# Substitutions in an antibody Fv against an SCP2 domain-containing protein

Our target was an SCP2 domain-containing protein: MSDKDQLVIPVKAVRDGVNKDPEFAIAARFWNARIRFYSNEADEYFMEIRDGRVVDFQQGSDGYKSSTIYVGGPRETWRDILKPAPARFCNDFFPAAIHRGMRLGGDLSSLYAYYSALQRILAVMRQEINGVKA

We began with this antibody Fv, numbered sequentially along each chain: VH: QVQLVQSGAEVKKPGSSVKVSCKASGGTFSNLVISWVRQAPGQGLEYLGVIFPKAGFPRYNQKFKGRVTITADKSTSTAYMELSSLRSEDTAVYYCARSDLSPRKQRLFDYWGQGTMVTVSS VL: DVVMTQSPLSLPVTLGQPASISCRSSQSRLDGNVKLSVYWFQQRPGQSPRRLIYKNSNRASGVPDRFSGSGSGTDFTLKISRVEAEDVGVYYCMQMSVDPATFGQGTKLEIK

Structure prediction before any mutation:
């Protein structure tokens, strides 16, 4: 696995984009979560959401031993899910979990209750990585 | 009041299938998530799987993969669990349980159905 | 799968005395440090299970305040401060942080 294949998420742009997204604001109202995003190839990202706002989004796993939610899987699956026109079964985390090796877990009641907000995070990641404005 | 009403008891032969229904009533409708749990006579609880109508996908305990099918009909607020290739070890009470995952609620397994006895005997 | 191990499996208690039930989780093969969310259920004789405690320590609506949950990491406890006759039944811990959900073996509480 070469370094050029690393999963690169523009953390500042995504944090700002998620916090400005009106659909996220509605869907994430009251949500408190610490989310680990990872790849099987050791990419790591941490996001903290407090009362419906992203208060931290950073690369790395240091100091977040108590993440409440994790989302991760093969780097190939991440690349496919983040394409501007996502691959088959990669339009969303659930189909990717069923068919493409994505894993979701942790505080499942929170994950499922706020799944629409997680979908908005994915949409903003997709937008910022590909340079597309909503 | 929230209620989960399950279909009645069934007696089945080995090798056949059973389909148990679970109708949710009494309030919150659109964000229901239905899980299935069984309990063999004198034994503990065992999770079978779940359906998330909003996301459209079931998830199953791998122990039962290939034999269990969980579906839902949103228009009637009814979930179904079908277990195929029945064996005597499948004799149990089958429960449905509701989770209300609307924002601010997040109530896993907050209501349980009355249970459906499934007896598998030759 | 995450194994939930309850102790004791049988718990005879004198009316009015406290009771304590332990639940320990195994380490999962799944990646990362996962903070477990543990749930406690009560099953009275002949009845369906009833949720008592959610997310380790939160009492469900309508559950008397003599019931409390605590714990973190791999060790979790359900306590009843003063056992009443209506508390007879089997108590189960459950985790749903790692799919599939798994239950402990159950603890049968009886009055001496």
């Amino acid at each position: 696995m070469s370094d050029k294949d690393q999963l690169v998420i523009p953390v500042k742009a995504v944090r700002d984009g998620v916090n400005k997204d009106p659909e996220f604001a509605i869907a994430a109202r009251f949500w408190n979560a610490r989310i680990r995003f990872y790849s099987n190839e050791a990419d790591e990202y941490f996001m903290e959401i407090r009362d419906g706002r992203v208060v931290d989004f950073q690369q790395g796993s240091d100091g977040y031993k108590s993440s409440t939610i994790y989302v991760g899987g093969p780097r190939e699956t991440w690349r496919d899910i983040l394409k501007p026109a996502p691959a088959r079964f990669c339009n969303d985390f659930f189909p990717a979990a069923i068919h493409r090796g994505m894993r979701l877990g942790g505080d499942l009641s929170s994950l499922y209750a706020y799944y629409s907000a997680l979908q908005r995070i994915l949409a903003v990641m997709r937008q910022e990585i590909n340079g597309v404005k909503a | 009041q929230v209620q989960l009403v399950q279909s009645g008891a069934e007696v089945k032969k080995p090798g056949s299938s059973v389909k148990v229904s679970c109708k949710a009533s009494g309030g919150t409708f659109s964000n229901l998530v239905i899980s299935w749990v069984r309990q063999a006579p004198g034994q503990g609880l065992e999770y079978l799987g779940v359906i998330f109508p909003k996301a459209g996908f079931p998830r199953y305990n791998q122990k039962f993969k290939g034999r269990v099918t969980i579906t839902a009909d949103k228009s009637t607020s009814t979930a179904y669990m079908e277990l195929s290739s029945l064996r005597s070890e499948d004799t149990a009470v089958y429960y449905c349980a509701r989770s209300d995952l609307s924002p601010r609620k997040q109530r896993l397994f907050d209501y349980w159905g009355q249970g459906t006895m499934v007896t598998v005997s030759s | 799968d995450v194994v939930m191990t309850q102790s004791p499996l049988s718990l005879p208690v004198t009316l009015g005395q406290p009771a304590s039930i332990s639940c320990r989780s195994s380490q999962s093969r799944l990646d990362g440090n996962v903070k477990l969310s543990v749930y406690w259920f009560q099953q009275r004789p002949g009845q369906s299970p009833r949720r008592l405690i959610y997310k380790n320590s939160n009492r469900a609506s309508g559950v008397p305040d003599r019931f409390s949950g605590s714990g973190s990491g791999t060790d979790f406890t359900l306590k009843i401060s003063r056992v009443e006759a209506e508390d007879v039944g089997v108590y189960y811990c459950m985790q749903m942080s790692v799919d599939p959900a798994t239950f402990g073996q159950g603890t049968k509480l009886e009055i001496k």

Nobody measured binding here, and every structure and outcome came from computational prediction.

## 1. H:F57E

The first mutant, H:F57E in CDR-H2, ranked about level with the start. (H: and L: mark the antibody's heavy and light chains, and residues without a prefix are the target's.) Neither version could be placed reliably on the target, so we had no contacts to compare. The start remained the parent, meaning the best design so far and the basis of the next mutant.

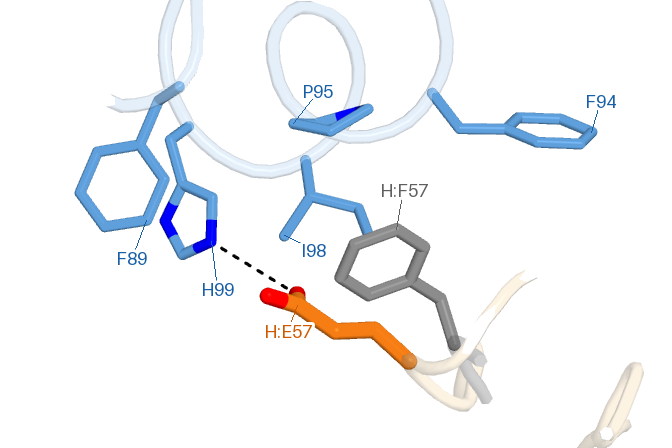
H:F57E near target F89, F94, P95, I98 and H99, with the old side chain in gray, the new one in orange and the target's residues in blue. Dashes in these pictures mark polar contacts in a single prediction; the text counts only contacts that most of the models share.

## 2. L:S37Y

With L:S37Y in CDR-L1, the design ranked far better and became the parent. The Fv now took up a defined position, with the tyrosine lying against G106 and D107 in a target loop. Glycine leaves the backbone exposed, and a broad ring could plausibly cover that surface where serine fell short.

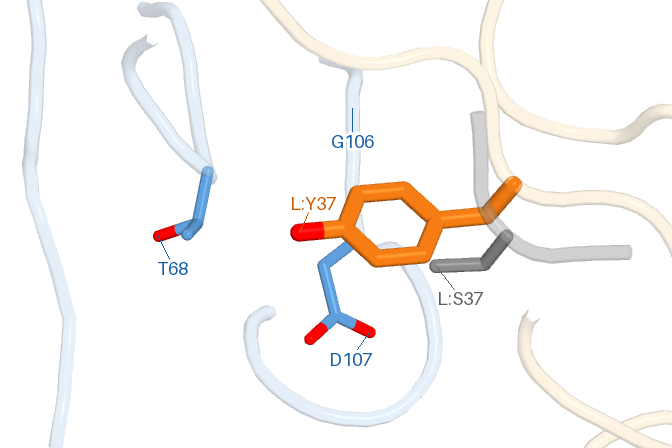
L:S37Y with target T68, G106 and D107.

## 3. H:V33Y + L:S97L

Pairing H:V33Y in CDR-H1 with L:S97L in CDR-L3 was predicted to be very harmful. In the parent, H:V33 had no consistent partner, while L:S97 sat against G106 and hydrogen-bonded to its backbone through both main chain and side chain. The mutant no longer had a reliable placement. Leucine may have crowded that close approach, but this pair alone could not tell us which substitution was responsible.

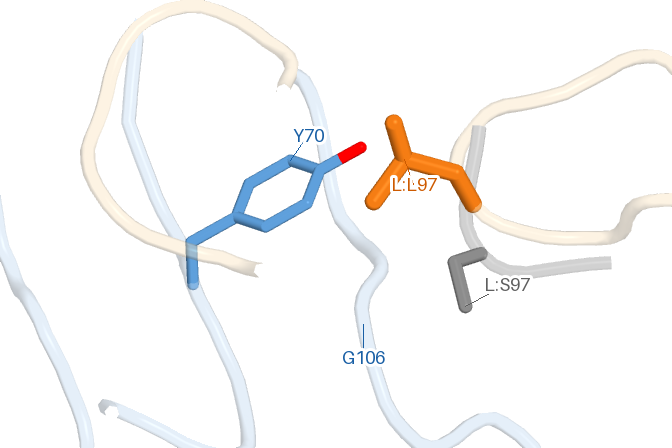
L:S97L with target Y70 and G106.

## 4. H:R107G + L:D31E + L:S97T

Next came H:R107G + L:D31E + L:S97T, which ranked better, and all three were carried forward. In CDR-H3, an arginine without a lasting contact gave way to a glycine whose backbone hydrogen-bonded to S109, although neighbouring H:Q106 let go of S109, S110 and A113.

In CDR-L1, the glutamate kept the aspartate's salt bridge to R103 and its packing against Y70. It traded hydrogen bonds with R36 and Y70 for one with Y38, and also lay along R103. L:T97 preserved the packing and main-chain pairing with G106, without serine's side-chain bond. The gain belonged, at this point, to the set as a whole.

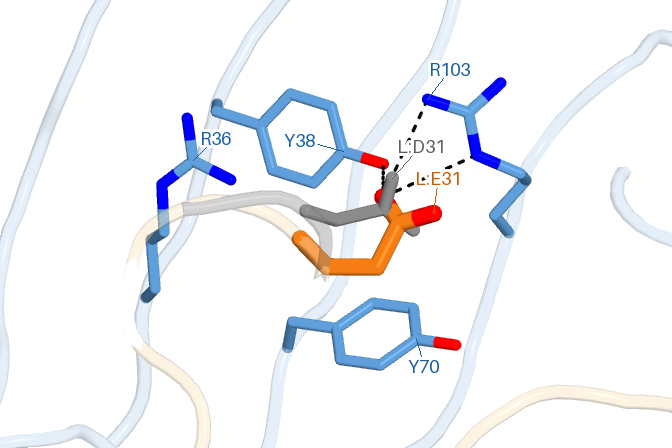
L:D31E among target R36, Y38, Y70 and R103.

## 5. L:T97F

L:T97F ranked far worse. Threonine had held CDR-L3 against the backbone of G106, and with phenylalanine the whole docking became uncertain. The likely reason was space, since main chains close enough to hydrogen-bond can leave little room for a ring.

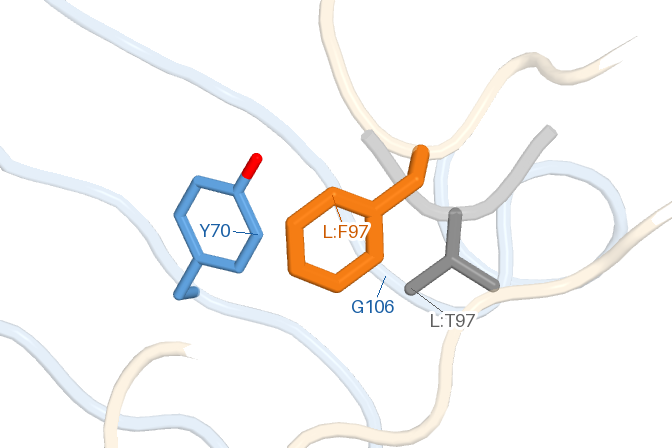
L:T97F beside target Y70 and G106.

## 6. L:E31D

Returning to aspartate with L:E31D was predicted to be harmful. The R103 salt bridge survived and the bonds to R36 and Y70 came back, but the Y38 hydrogen bond and the packing along R103 disappeared. This isolated one part of the earlier triple substitution. Both acids carry the same charge, so glutamate's advantage probably lay in the reach of its extra methylene.

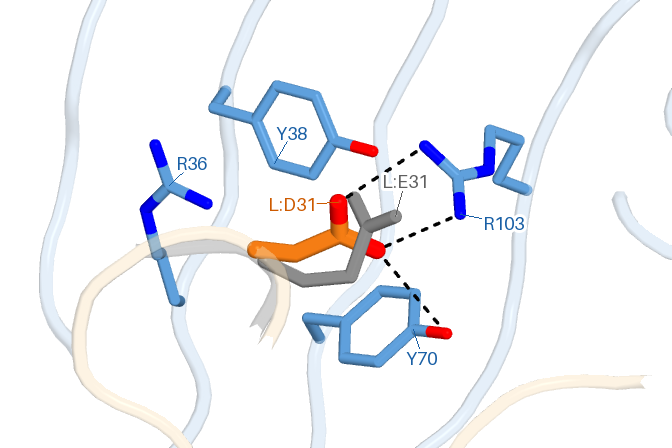
L:E31D with target R36, Y38, Y70 and R103.

## 7. L:E31P + L:V34G

Two CDR-L1 substitutions together, L:E31P + L:V34G, ranked worse than the parent. Proline still rested on Y70, but it had no carboxylate to offer R103 or Y38. Valine had leaned on S67, Y70 and G106, whereas glycine only grazed S67, and the backbone bond between L:N33 and S67 was lost. Either substitution could have accounted for the drop.

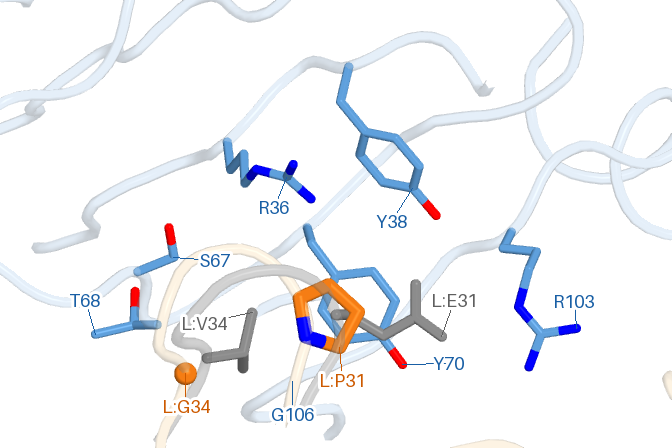
L:E31P + L:V34G with target R36, Y38, S67, T68, Y70, R103 and G106.

## 8. L:V34G

What about L:V34G alone? It was predicted to be harmful as well. The glycine merely brushed S67 and Y70, and L:N33 again lost its backbone bond to S67, so that loss did not require the proline. Valine seemed to do two jobs, supplying a nonpolar surface and steadying the loop around it.

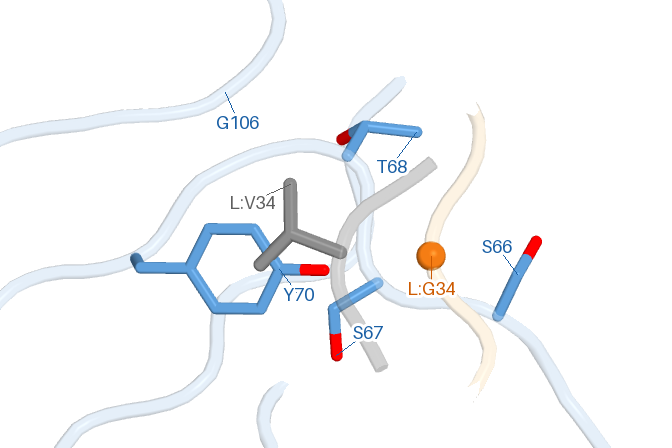
L:V34G near target S66, S67, T68, Y70 and G106.

## 9. H:G56D

Over in CDR-H2, H:G56D ranked better and gave us a new parent. Neither glycine nor aspartate made a persistent contact with the target, so direct interactions did not explain the result. Next door, however, H:F57 moved off P95 and onto A97 and Y112. Replacing a flexible glycine may have shifted how the loop presented that ring.

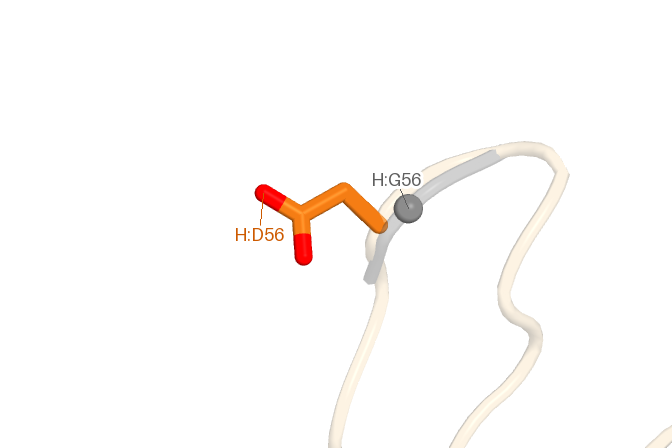
H:G56D, with no target residue near enough to be drawn.

## 10. L:T97L

The prediction for L:T97L was that it would be very harmful. Leucine only skimmed G106 and D107, without threonine's main-chain hydrogen bond. Packing was also lost between L:Y37 and G106, between L:E31 and R103, and between H:L108 and the target's L108. Serine and threonine had both fitted here while leucine and phenylalanine had not, which suggested that a larger side chain pushed the surfaces apart.

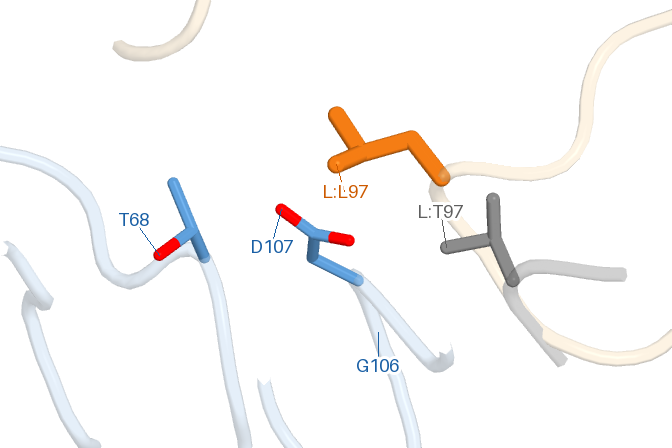
L:T97L with target T68, G106 and D107.

## 11. L:G32Y

The CDR-L1 mutant L:G32Y ranked worse. Glycine's backbone had hydrogen-bonded to R36 and S67. Tyrosine instead lay against R36, Y38 and Y70, while L:E31 lost its hold on Y38 and Y70. The ring apparently competed with its own neighbour, and the new packing did not repay what it displaced.

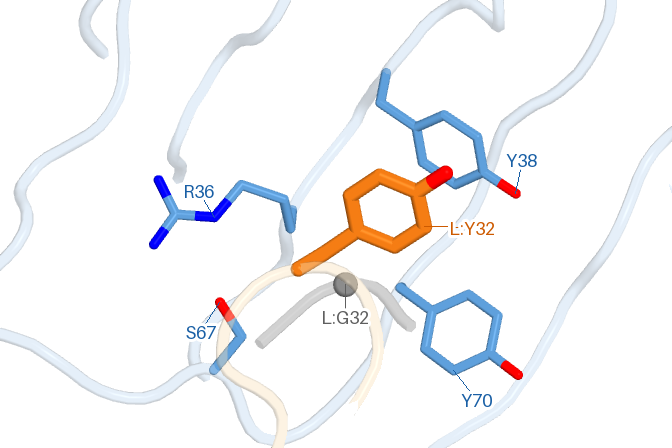
L:G32Y among target R36, Y38, S67 and Y70.

## 12. H:P58T + L:M96S

H:P58T + L:M96S was predicted to be helpful, and this mutant took over as parent. In CDR-H2, threonine made only glancing contact with I98, as proline had. In CDR-L3, methionine had pressed against target L108, whereas serine scarcely reached it or G106.

The new contacts lay elsewhere. The backbones of L:E31 and L:T97 hydrogen-bonded to R36 and Y70 respectively, and L:Y37 met T68. Meanwhile H:F57 left A97, and L:E31 stopped packing against Y38 and R103. The loops may have resettled, though we could not credit either substitution separately.

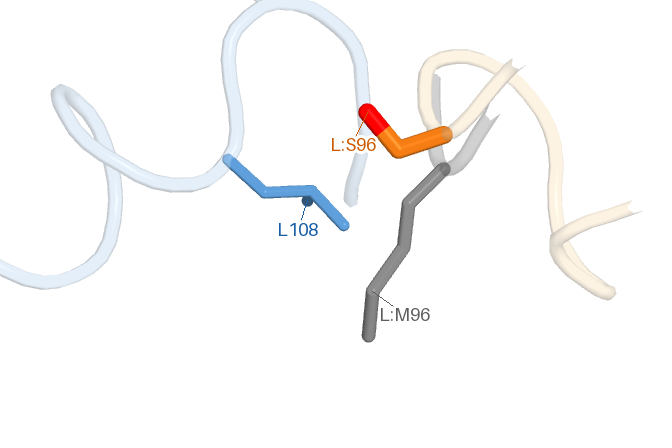
L:M96S beside target L108.

## 13. L:V98F

L:V98F in CDR-L3 was predicted to be harmless, ranking about the same, and the parent stayed. Phenylalanine settled against Y70, which valine had hardly reached, but L:V34 lost contact with T68. The gain and the loss may simply have cancelled.

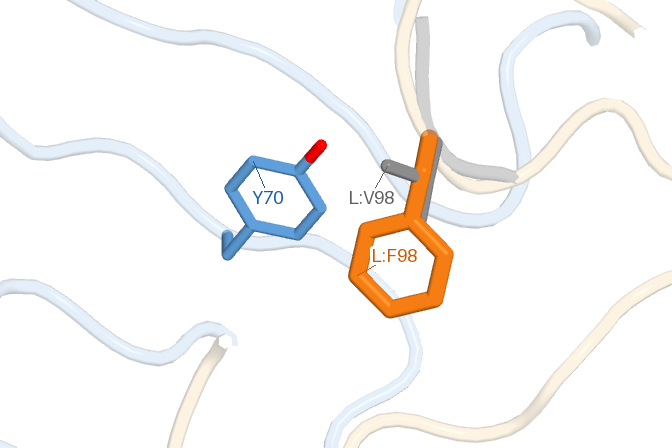
L:V98F beside target Y70.

## 14. H:V50W

When H:V50W put tryptophan into CDR-H2, the design ranked far worse. Valine had been at the edge of contact with Y112. Tryptophan pressed on both Y112 and target L108, while across the interface L:V34 came away from T68. Those changes hardly explained so large a fall, although the bulky ring may have disturbed how the Fv was seated.

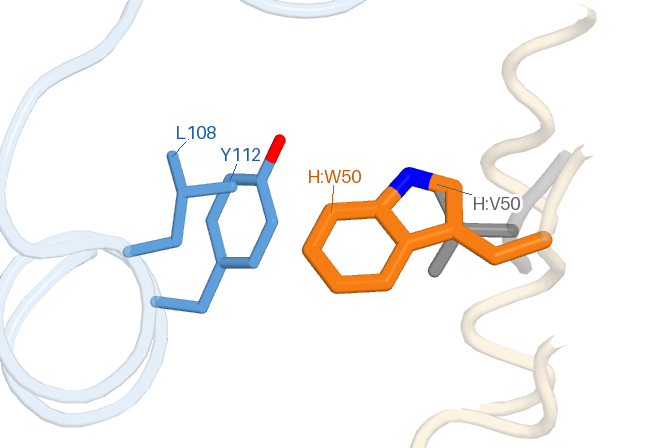
H:V50W with target L108 and Y112.

## 15. H:V50Y + H:L101F + H:P103S

The heavy-chain combination H:V50Y + H:L101F + H:P103S was predicted to be very harmful. H:Y50 packed against Y112 and hydrogen-bonded to it. In CDR-H3, H:F101 kept leucine's partners, Y112 and A113, and H:S103 gave up proline's faint contacts with F30 and Y114. Elsewhere, H:F57 exchanged Y112 for A97, and H:R59 lost its bond to the backbone of target L104. An aromatic replacement for H:V50 was again a suspect, but the other substitutions could have contributed.

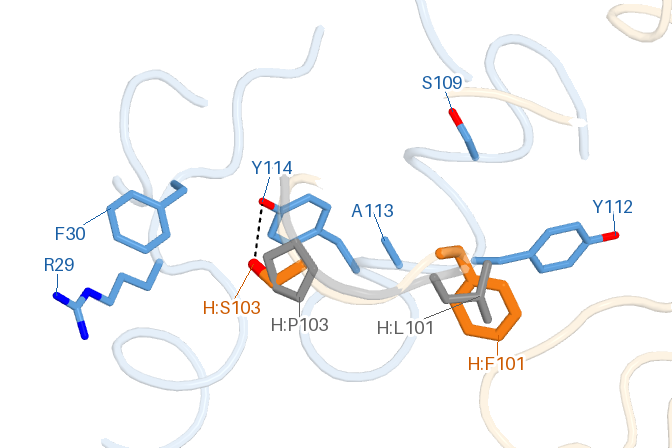
H:L101F + H:P103S with target R29, F30, S109, Y112, A113 and Y114.

## What the predictions favored

The best design overall was mutant 12, which ranked far better than the start and had a confidently predicted interface. It carried H:G56D + H:P58T + H:R107G + L:D31E + L:S37Y + L:M96S + L:S97T.

Its sequence was: VH: QVQLVQSGAEVKKPGSSVKVSCKASGGTFSNLVISWVRQAPGQGLEYLGVIFPKADFTRYNQKFKGRVTITADKSTSTAYMELSSLRSEDTAVYYCARSDLSPRKQGLFDYWGQGTMVTVSS VL: DVVMTQSPLSLPVTLGQPASISCRSSQSRLEGNVKLYVYWFQQRPGQSPRRLIYKNSNRASGVPDRFSGSGSGTDFTLKISRVEAEDVGVYYCMQSTVDPATFGQGTKLEIK

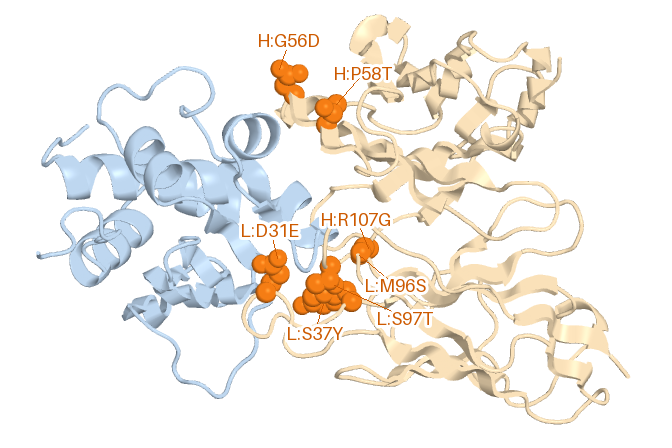
The whole final complex, with the target in pale blue, the binder in pale orange and the side chains that differ from the start as orange spheres.

So what did this target want from a binder? Around G106 and D107, the predictions favored a tyrosine, L:Y37, to cover the loop and a small residue, such as L:T97, to pair with its backbone. L:K55 added a salt bridge to D107. Toward Y38 and R103 they preferred the longer acid, L:E31, followed by glycine at L:G32 and a compact nonpolar side chain at L:V34 against T68 and Y70. The backbones of L:N33 and L:K35 paired with S67.

The heavy chain covered a largely nonpolar, helical surface. H:V33, H:F52, H:F57 and H:L101 gathered around Y112, with H:F57 also reaching F94 and I98. H:F52, H:K54 and H:A55 met Y115, H:L108 met target L108 and S109, and H:R59 bonded to the backbone of target L104. Most of these positions were never varied alone, so their ideal side chains remained open. H:D56 was favored over glycine even without a steady contact.

Above all, the predictions argued against bulk in place of L:T97 or H:V50. They also disfavored a ring at L:G32, a shorter acid at L:E31 and glycine at L:V34. Extra packing was no guarantee of a better rank when it cost other residues their contacts.